Antibody design against a bacterial OmpA-like domain-containing protein

Target, the OmpA-like domain-containing protein: MKSVYEFARFLTNDLKEVAETLKAIPELRLRIVGHTDSTGTEEYNEKLSLERAEAVRNYLISEFGIAGTMLETEGKGEAEPMSDNSTPEGRAANRRVEFIKI

Starting Fv, numbered sequentially along each chain: VH: QVQLVQSGAEVKKPGASVKVSCKASGYTFISHSISWVRQAPGQGIEWMGWINPRTDFTNYAQKVQGRVTMTTDRSTSTAYMDLRSLRSDDTAVYYCARDDFEYSGKEGFLIPGAVWGQGTTVTVSS VL: DVVMTQSPLSLPVTLGQPASISCRSSQSLQYRDGYIYLNWFQQRPGQSPRRLIYKGSVRASGVPDRFSGSGSGTDFTLKISRVEAEDVGFYYCMQNLQYPLTFGGGTKVEIK

Predicted starting complex, target first:
């Protein structure tokens, strides 16, 4: 819980921009999709990715006053890497959330 | 004891501005958001907007958008609501209220109106 | 905006008797997260509002158990099981499903 909160806090500037967009377009709905690198088991990473997405949703609600009903969450674990898991830089890039319009 | 103490009553003419203060005590000021509402004489309650003292992020009701500015001073644990271009229909009691954030499982919820200020009467007349 | 409609507007009651206040919303306040985005506030004469109920049915700290909230979807009820003299005042429902937050028009409870 604490580490996933810090994950969301690290993204504060990006999340502020997301919050401004949601404020400007009240009918907009977003899915927050969490991802991990390939370290650990698939089961562990599915859970962690969902927890990250949930932490981001909670942060948007608590810090930026976004209605939680505008936000859905999903965890993809390690299944959809965007970068090379064999390097530290690639693993860091894979530890992310994405916002998808729904 | 958690307390919100508001500034005193104001009498204003149309076209003027008013700035209402809301001093918080008894809790960590930056840990809770503040809503502002107003209640015209004999009328219901109207939400005006919201501010988070930690981020200074605001959300204003469309009806007052462009005329209202909400701010905080963390050093004095005080929230402010500045309403400009006053009209007679801005006559109301203005309240600040503290929100709480709670978890149900892993989902967080913003729970409005946990603690209320005593109210500030603003009268706008010629 | 979500429109909140309360009834009755005025509710004269006899001390010791039950009272019931209705609140209806223009859209469902029950979302698939299981949360009910409906709150109740009390405003005694000359005082600021006080939170009574949140999440549709959860009593706020310090609120007597004679107050209860129920309902789902678009229909909600605040009940006072036995009205006391101190219960005189206005009662407001409020939705926090979406911004702007909107209140019902209020119900005046008074002793007849």
């Amino acid at each position: 819980m604490k580490s996933v909160y810090e994950f969301a806090r690290f993204l504060t500037n990006d999340l502020k921009e997301v919050a401004e967009t949601l404020k400007a377009i009240p009918e907009l709905r977003l899915r927050i999709v969490g991802h991990t690198d390939s370290t650990g088991t698939e089961e562990y990473n599915e859970k962690l990715s969902l927890e990250r997405a949930e932490a981001v949703r909670n942060y948007l609600i608590s810090e930026f006053g976004i209605a939680g009903t505008m936000l859905e969450t999903e965890g993809k674990g390690e299944a959809e890497p965007m970068s090379d898991n064999s390097t530290p830089e690639g693993r860091a890039a894979n530890r992310r959330v994405e916002f998808i319009k729904i | 004891q958690v307390q919100l103490v508001q500034s005193g009553a104001e009498v204003k003419k149309p076209g003027a501005s008013v700035k209402v203060s809301c001093k918080a005590s008894g809790y960590t000021f930056i840990s809770h958001s503040i809503s502002w509402v107003r209640q015209a004489p004999g009328q219901g309650i109207e939400w005006m907007g919201w501010i988070n003292p930690r981020t200074d992020f605001t959300n204003y009701a469309q009806k007052v958008q462009g005329r209202v500015t909400m701010t905080t001073d963390r050093s004095t644990s005080t929230a402010y609501m500045d309403l400009r271009s006053l009209r007679s229909d801005d006559t109301a009691v203005y309240y600040c209220a503290r929100d709480d954030f709670e978890y149900s499982g892993k989902e967080g919820f913003l729970i409005p109106g946990a603690v209320w200020g005593q109210g500030t009467t603003v009268t706008v007349s010629s | 905006d979500v429109v909140m409609t309360q009834s009755p507007l005025s509710l004269p009651v006899t001390l010791g008797q039950p009272a019931s206040i209705s609140c209806r919303s223009s859209q469902s306040l029950q979302y698939r997260d299981g949360y009910i985005y409906l709150n109740w506030f009390q405003q005694r004469p000359g005082q600021s509002p006080r939170r009574l109920i949140y999440k549709g049915s959860v009593r706020a700290s310090g609120v007597p158990d004679r107050f209860s909230g129920s309902g789902s979807g678009t229909d909600f009820t605040l009940k006072i099981s036995r009205v006391e003299a101190e219960d005189v005042g206005f009662y407001y429902c409020m939705q926090n499903l979406q911004y702007p937050l909107t209140f019902g028009g209020g119900t005046k409870v008074e002793i007849k």

All structures and binding changes below were predicted by a computational model, not measured.

Round 1. VH G108→A + VH L110→Y changed CDR-H3, where the glycine backbone hydrogen-bonded to target N58 and the leucine grazed I61. The variant was a poorer predicted binder, so the start remained the working design. A108 kept the bond and packed against N58, but VH F101 lost that contact, suggesting crowding. Y110 made no steady contact.

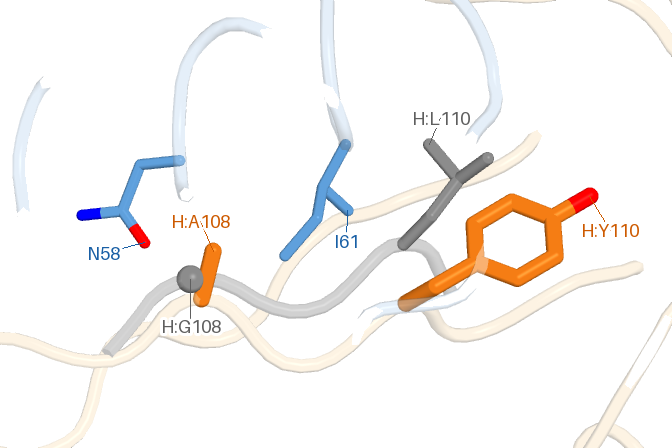
VH G108→A + VH L110→Y near target N58 and I61, with old side chains gray, new ones orange and target residues blue. In every panel, a dashed line is a polar contact in that particular model; the text counts only contacts that most of the models share.

Round 2. VH R54→Y + VL Y31→I replaced a CDR-H2 salt bridge to target E63 and a CDR-L1 tyrosine that lay against T69 and hydrogen-bonded to its backbone. A far poorer predicted binder resulted. It could not be placed confidently on the target; losing polar anchors on both chains may explain why.

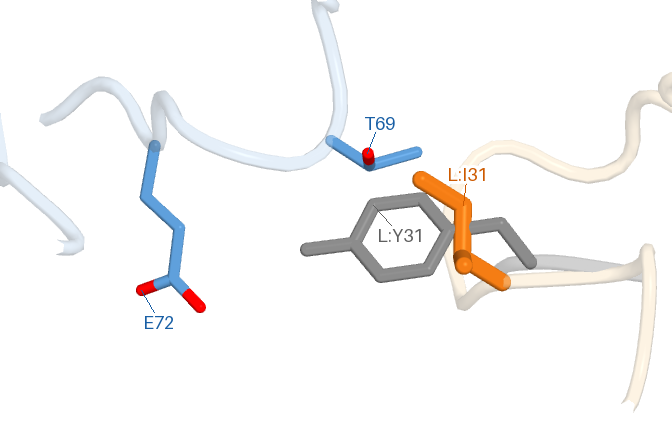
VL Y31→I, overlaid on the earlier pose, with target T69 and E72.

Round 3. VH F57→N + VL Y37→M removed two rings: the CDR-H2 phenylalanine rested on target K16, A19, E20, K23 and F64, and the CDR-L1 tyrosine on T69. This was a poorer predicted binder. N57 bonded to the E63 backbone and still met F64 but left the rest uncovered, while M37 lost T69. New hydrogen bonds elsewhere apparently could not repay the lost packing and weakened CDR-L1 contacts.

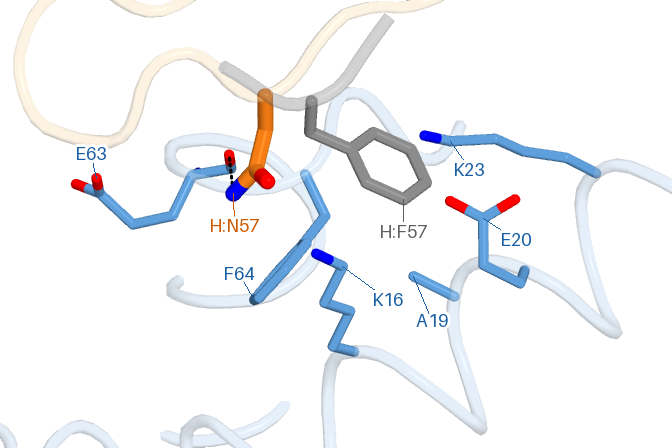
VH F57→N with target K16, A19, E20, K23, E63 and F64.

Round 4. VH Y103→N + VH G108→N altered two CDR-H3 contacts with target N58, one through a ring and one through the backbone. The pair made a far poorer predicted binder. No reliable pose emerged, leaving no contacts to explain it, though replacing glycine can restrict a loop's shape.

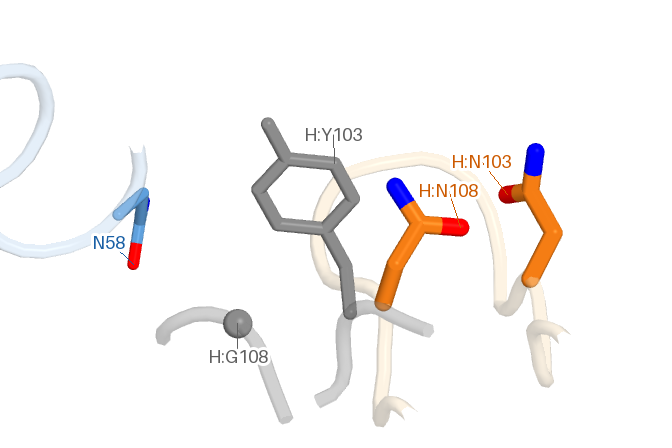
VH Y103→N + VH G108→N, overlaid on the earlier pose, with target N58.

Round 5. VL R32→N + VL Y99→A replaced the CDR-L1 salt bridge to target E72 and a CDR-L3 tyrosine that covered G65 and bonded to its backbone. The model judged this a poorer binder. Neither new residue held a steady contact, probably because both were too short.

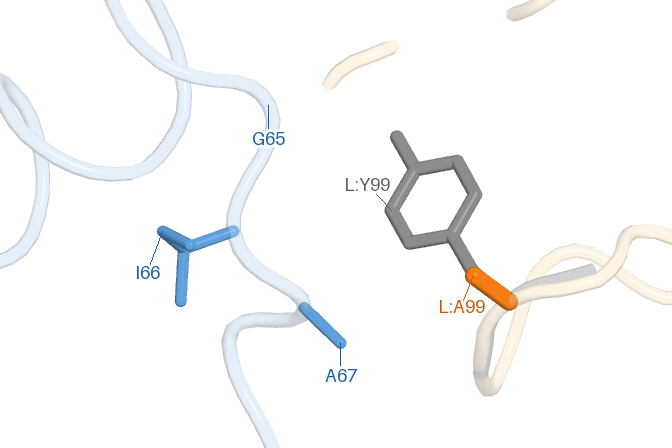
VL Y99→A with target G65, I66 and A67.

Round 6. VH Y103→N + VL Y37→F changed the rings lying against target N58 and T69, respectively. The outcome was a poorer predicted binder. F37 still met T69, but N103 only brushed N58. Despite new CDR-H3 contacts, the salt bridges to target E51 and E72 disappeared, as did the VL Y31 hydrogen bond, suggesting a wider disturbance from either substitution.

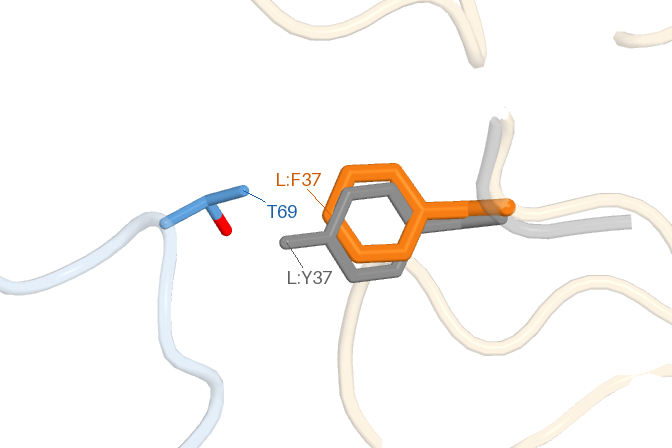
VL Y37→F with target T69.

Round 7. In VH K106→S + VL Y31→H, the CDR-H3 lysine had paired with target E51, lain against E54 and bonded through its backbone to N58; the tyrosine had packed and bonded at T69. This better predicted binder became the working design. S106 kept the backbone bond, H31 kept the packing, and VH G108 gained a backbone bond to target R57. Perhaps the smaller residue let CDR-H3 settle closer, although neither substitution was tested alone.

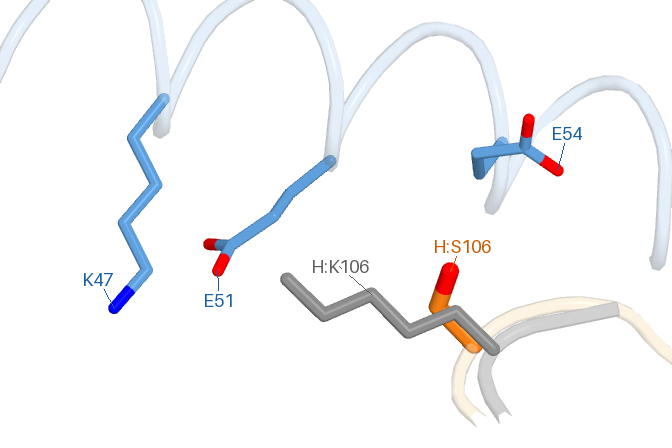
VH K106→S with target K47, E51 and E54.

Round 8. VH T55→S + VL Q98→A trimmed a CDR-H2 threonine bonded to the target E63 backbone and a CDR-L3 glutamine that skimmed R29 and A67. The variant was about as good a predicted binder and was not kept. S55 only grazed E63 and A98 only grazed A67, so the threonine's bond seemed to contribute little.

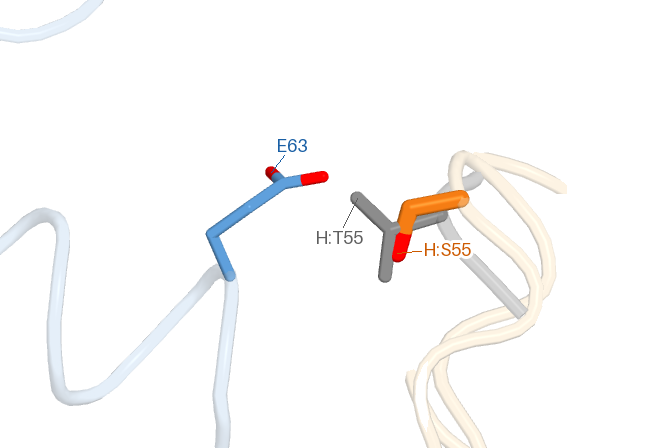
VH T55→S with target E63.

Round 9. VH F109→V + VL Y37→E replaced a CDR-H3 ring at the edge of target R57 and the tyrosine against T69. It proved a far poorer predicted binder. V109 just reached I61, and E37 made no steady contact. VH E107 gained a salt bridge to R57, but backbone bonds from VH G108 to R57 and VL L97 to T69 broke. A carboxylate was probably a poor substitute for ring packing.

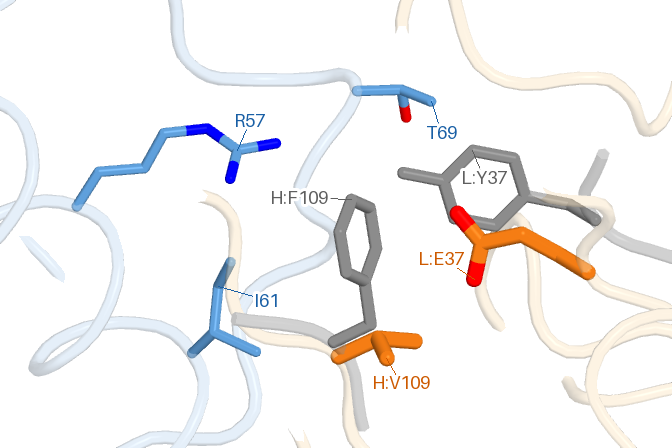
VH F109→V + VL Y37→E with target R57, I61 and T69.

Round 10. VH S106→D + VL Y37→S changed the serine whose backbone bonded to target N58 and, again, the tyrosine against T69. The model returned a far poorer binder. The pose shifted: D106 formed a salt bridge and backbone bond with R57, S37 lost T69, and VH G108 lost its R57 bond. The new charge pair apparently could not offset those losses.

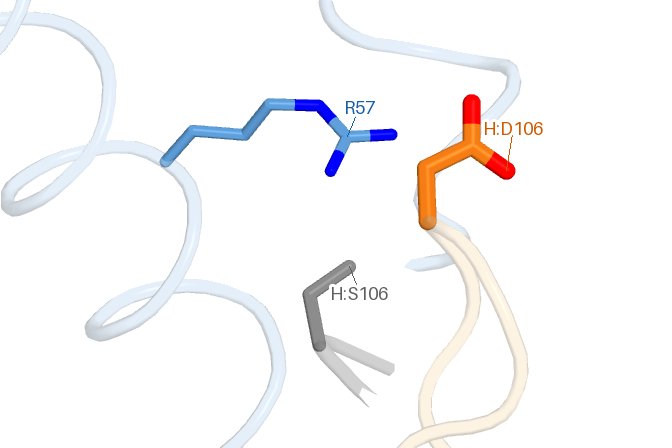
VH S106→D and target R57, with the earlier binder overlaid on the new pose.

Round 11. VH G108→E + VL L97→Y enlarged the glycine bonded to target R57 and N58, and a CDR-L3 leucine that touched T69 and bonded to it through the backbone. The result was a poorer predicted binder. Both positions kept their contacts, but E108 now pressed on N58 while VH F101 lost it. This echoed round 1, again suggesting crowding.

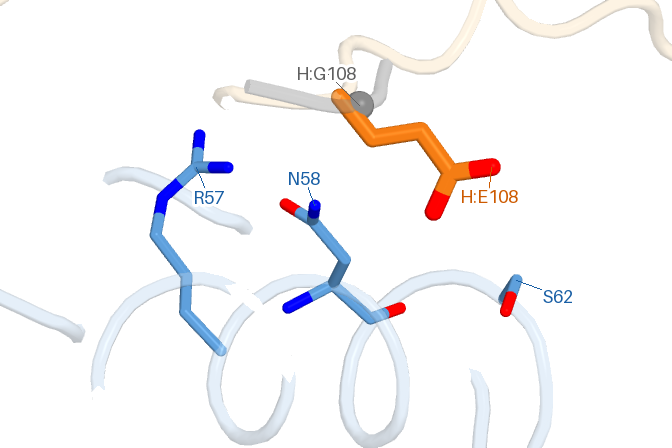
VH G108→E with target R57, N58 and S62.

Round 12. VH T55→N + VL Y99→W exchanged the threonine bonded to the target E63 backbone and the tyrosine that covered G65 and A67 and bonded to the G65 backbone. Together they gave a better predicted binder, the new working design. Both hydrogen bonds survived, and W99 lay on G65. A broad indole may suit the backbone that glycine leaves exposed, but the contacts did not clearly explain the gain.

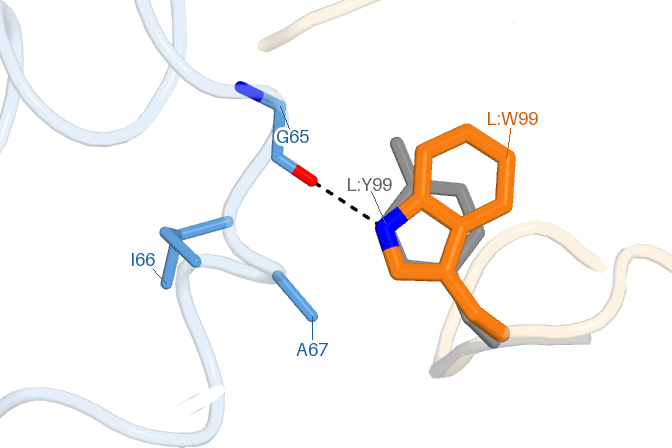
VL Y99→W with target G65, I66 and A67.

Round 13. VH F57→V + VH N59→V replaced the CDR-H2 ring spanning target K16, A19, E20, K23 and F64, and a nearby asparagine against K23. This variant was a far poorer predicted binder. Its placement was uncertain; as in round 3, a small side chain probably could not cover the ring's patch.

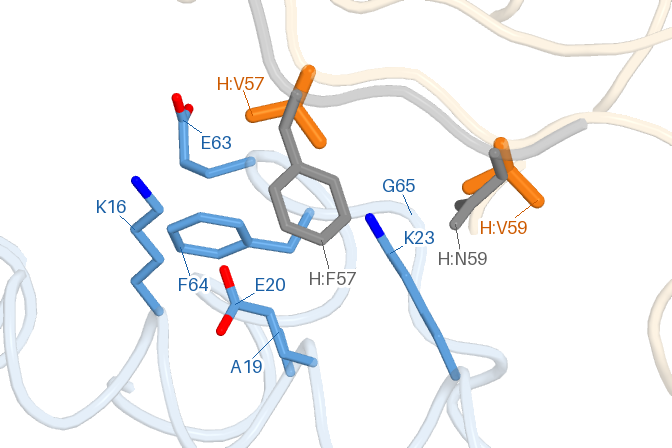
VH F57→V + VH N59→V with target K16, A19, E20, K23, E63, F64 and G65.

Round 14. VH S106→T + VL R32→K changed a serine that by now bonded to target E54 as well as N58, and the arginine paired with E72. Neither a better nor a poorer predicted binder emerged, and the working design stayed. T106 kept only the N58 backbone bond, while K32 preserved the salt bridge, suggesting that either positive side chain could serve.

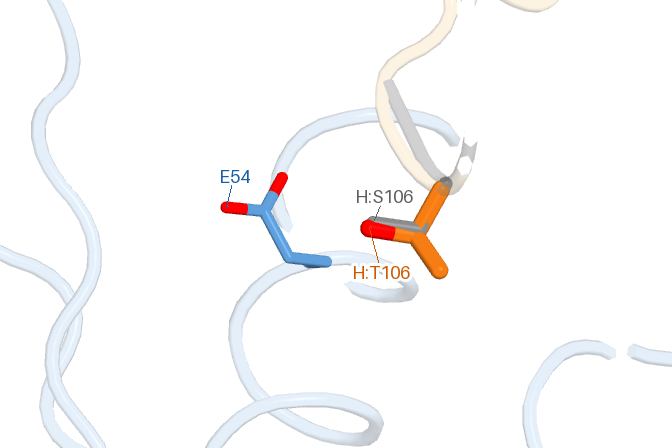
VH S106→T with target E54.

Round 15. VH Y103→W + VH F109→W enlarged CDR-H3 rings that only brushed target N58 and R57, respectively. The larger rings made a poorer predicted binder. W103 packed against N58, W109 stayed marginal, and VH N52 lost its packing on target E63. These small changes left the cause unclear.

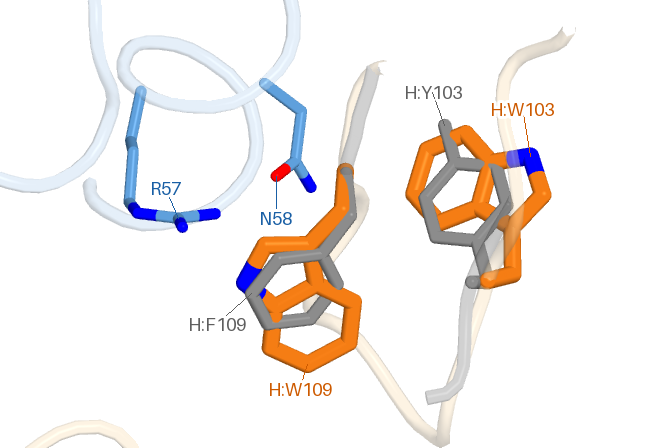
VH Y103→W + VH F109→W with target R57 and N58.

Round 16. VH S106→N + VH E107→L replaced the serine bonded to target E54 and N58, and a CDR-H3 glutamate that grazed R57 and N58. The pair gave a better predicted binder and was kept. N106 retained both bonds, while L107 packed against E54 and R57. Leucine probably suited the hydrocarbon stems of these charged residues, and removing a negative charge near E54 may have helped.

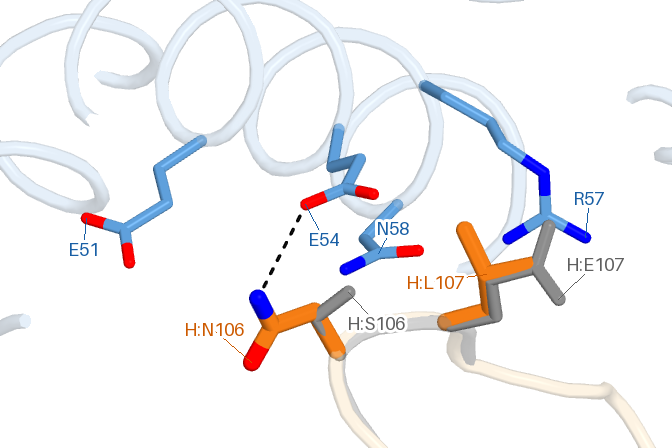
VH S106→N + VH E107→L with target E51, E54, R57 and N58.

The best design came from round 16 and carried VH T55→N + VH K106→N + VH E107→L + VL Y31→H + VL Y99→W. It was a far better predicted binder than the start, with a confidently modelled interface.

Final Fv: VH: QVQLVQSGAEVKKPGASVKVSCKASGYTFISHSISWVRQAPGQGIEWMGWINPRNDFTNYAQKVQGRVTMTTDRSTSTAYMDLRSLRSDDTAVYYCARDDFEYSGNLGFLIPGAVWGQGTTVTVSS VL: DVVMTQSPLSLPVTLGQPASISCRSSQSLQHRDGYIYLNWFQQRPGQSPRRLIYKGSVRASGVPDRFSGSGSGTDFTLKISRVEAEDVGFYYCMQNLQWPLTFGGGTKVEIK

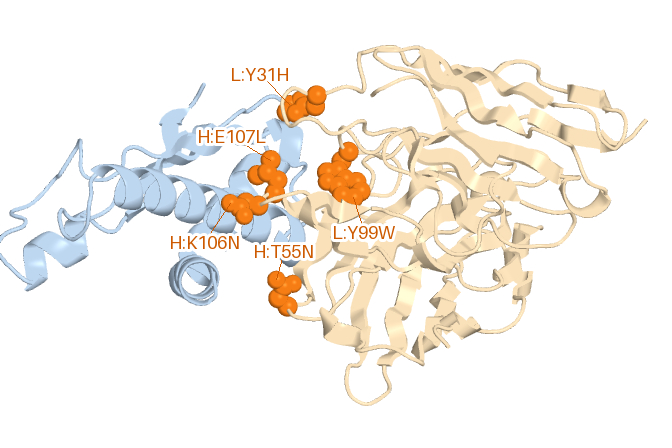
The final complex, with the target pale blue, the binder pale orange and side chains differing from the start as orange spheres.

Because substitutions came in pairs, preferences at single positions remain inferences. The predictions favor aromatic cover: VH F57 across the target's helical patch from K16 to K23 and F64, VH W50 and VL W99 over G65, and VL Y37 beside H31 at T69. They favor keeping positive partners for target E63 and E72, at VH 54 and VL 32, and polar residues at VH 52 and 55 for the E63 backbone.

Along the target helix bearing E54, R57 and N58, they favor a compact, neutral polar residue at VH 106, leucine at 107 and glycine at 108, with VH F101 against N58, I61 and S62. They argue against shrinking the central rings, replacing VL Y37, adding a side chain at VH 108, or chasing a salt bridge to target R57 at the expense of packing and backbone bonds.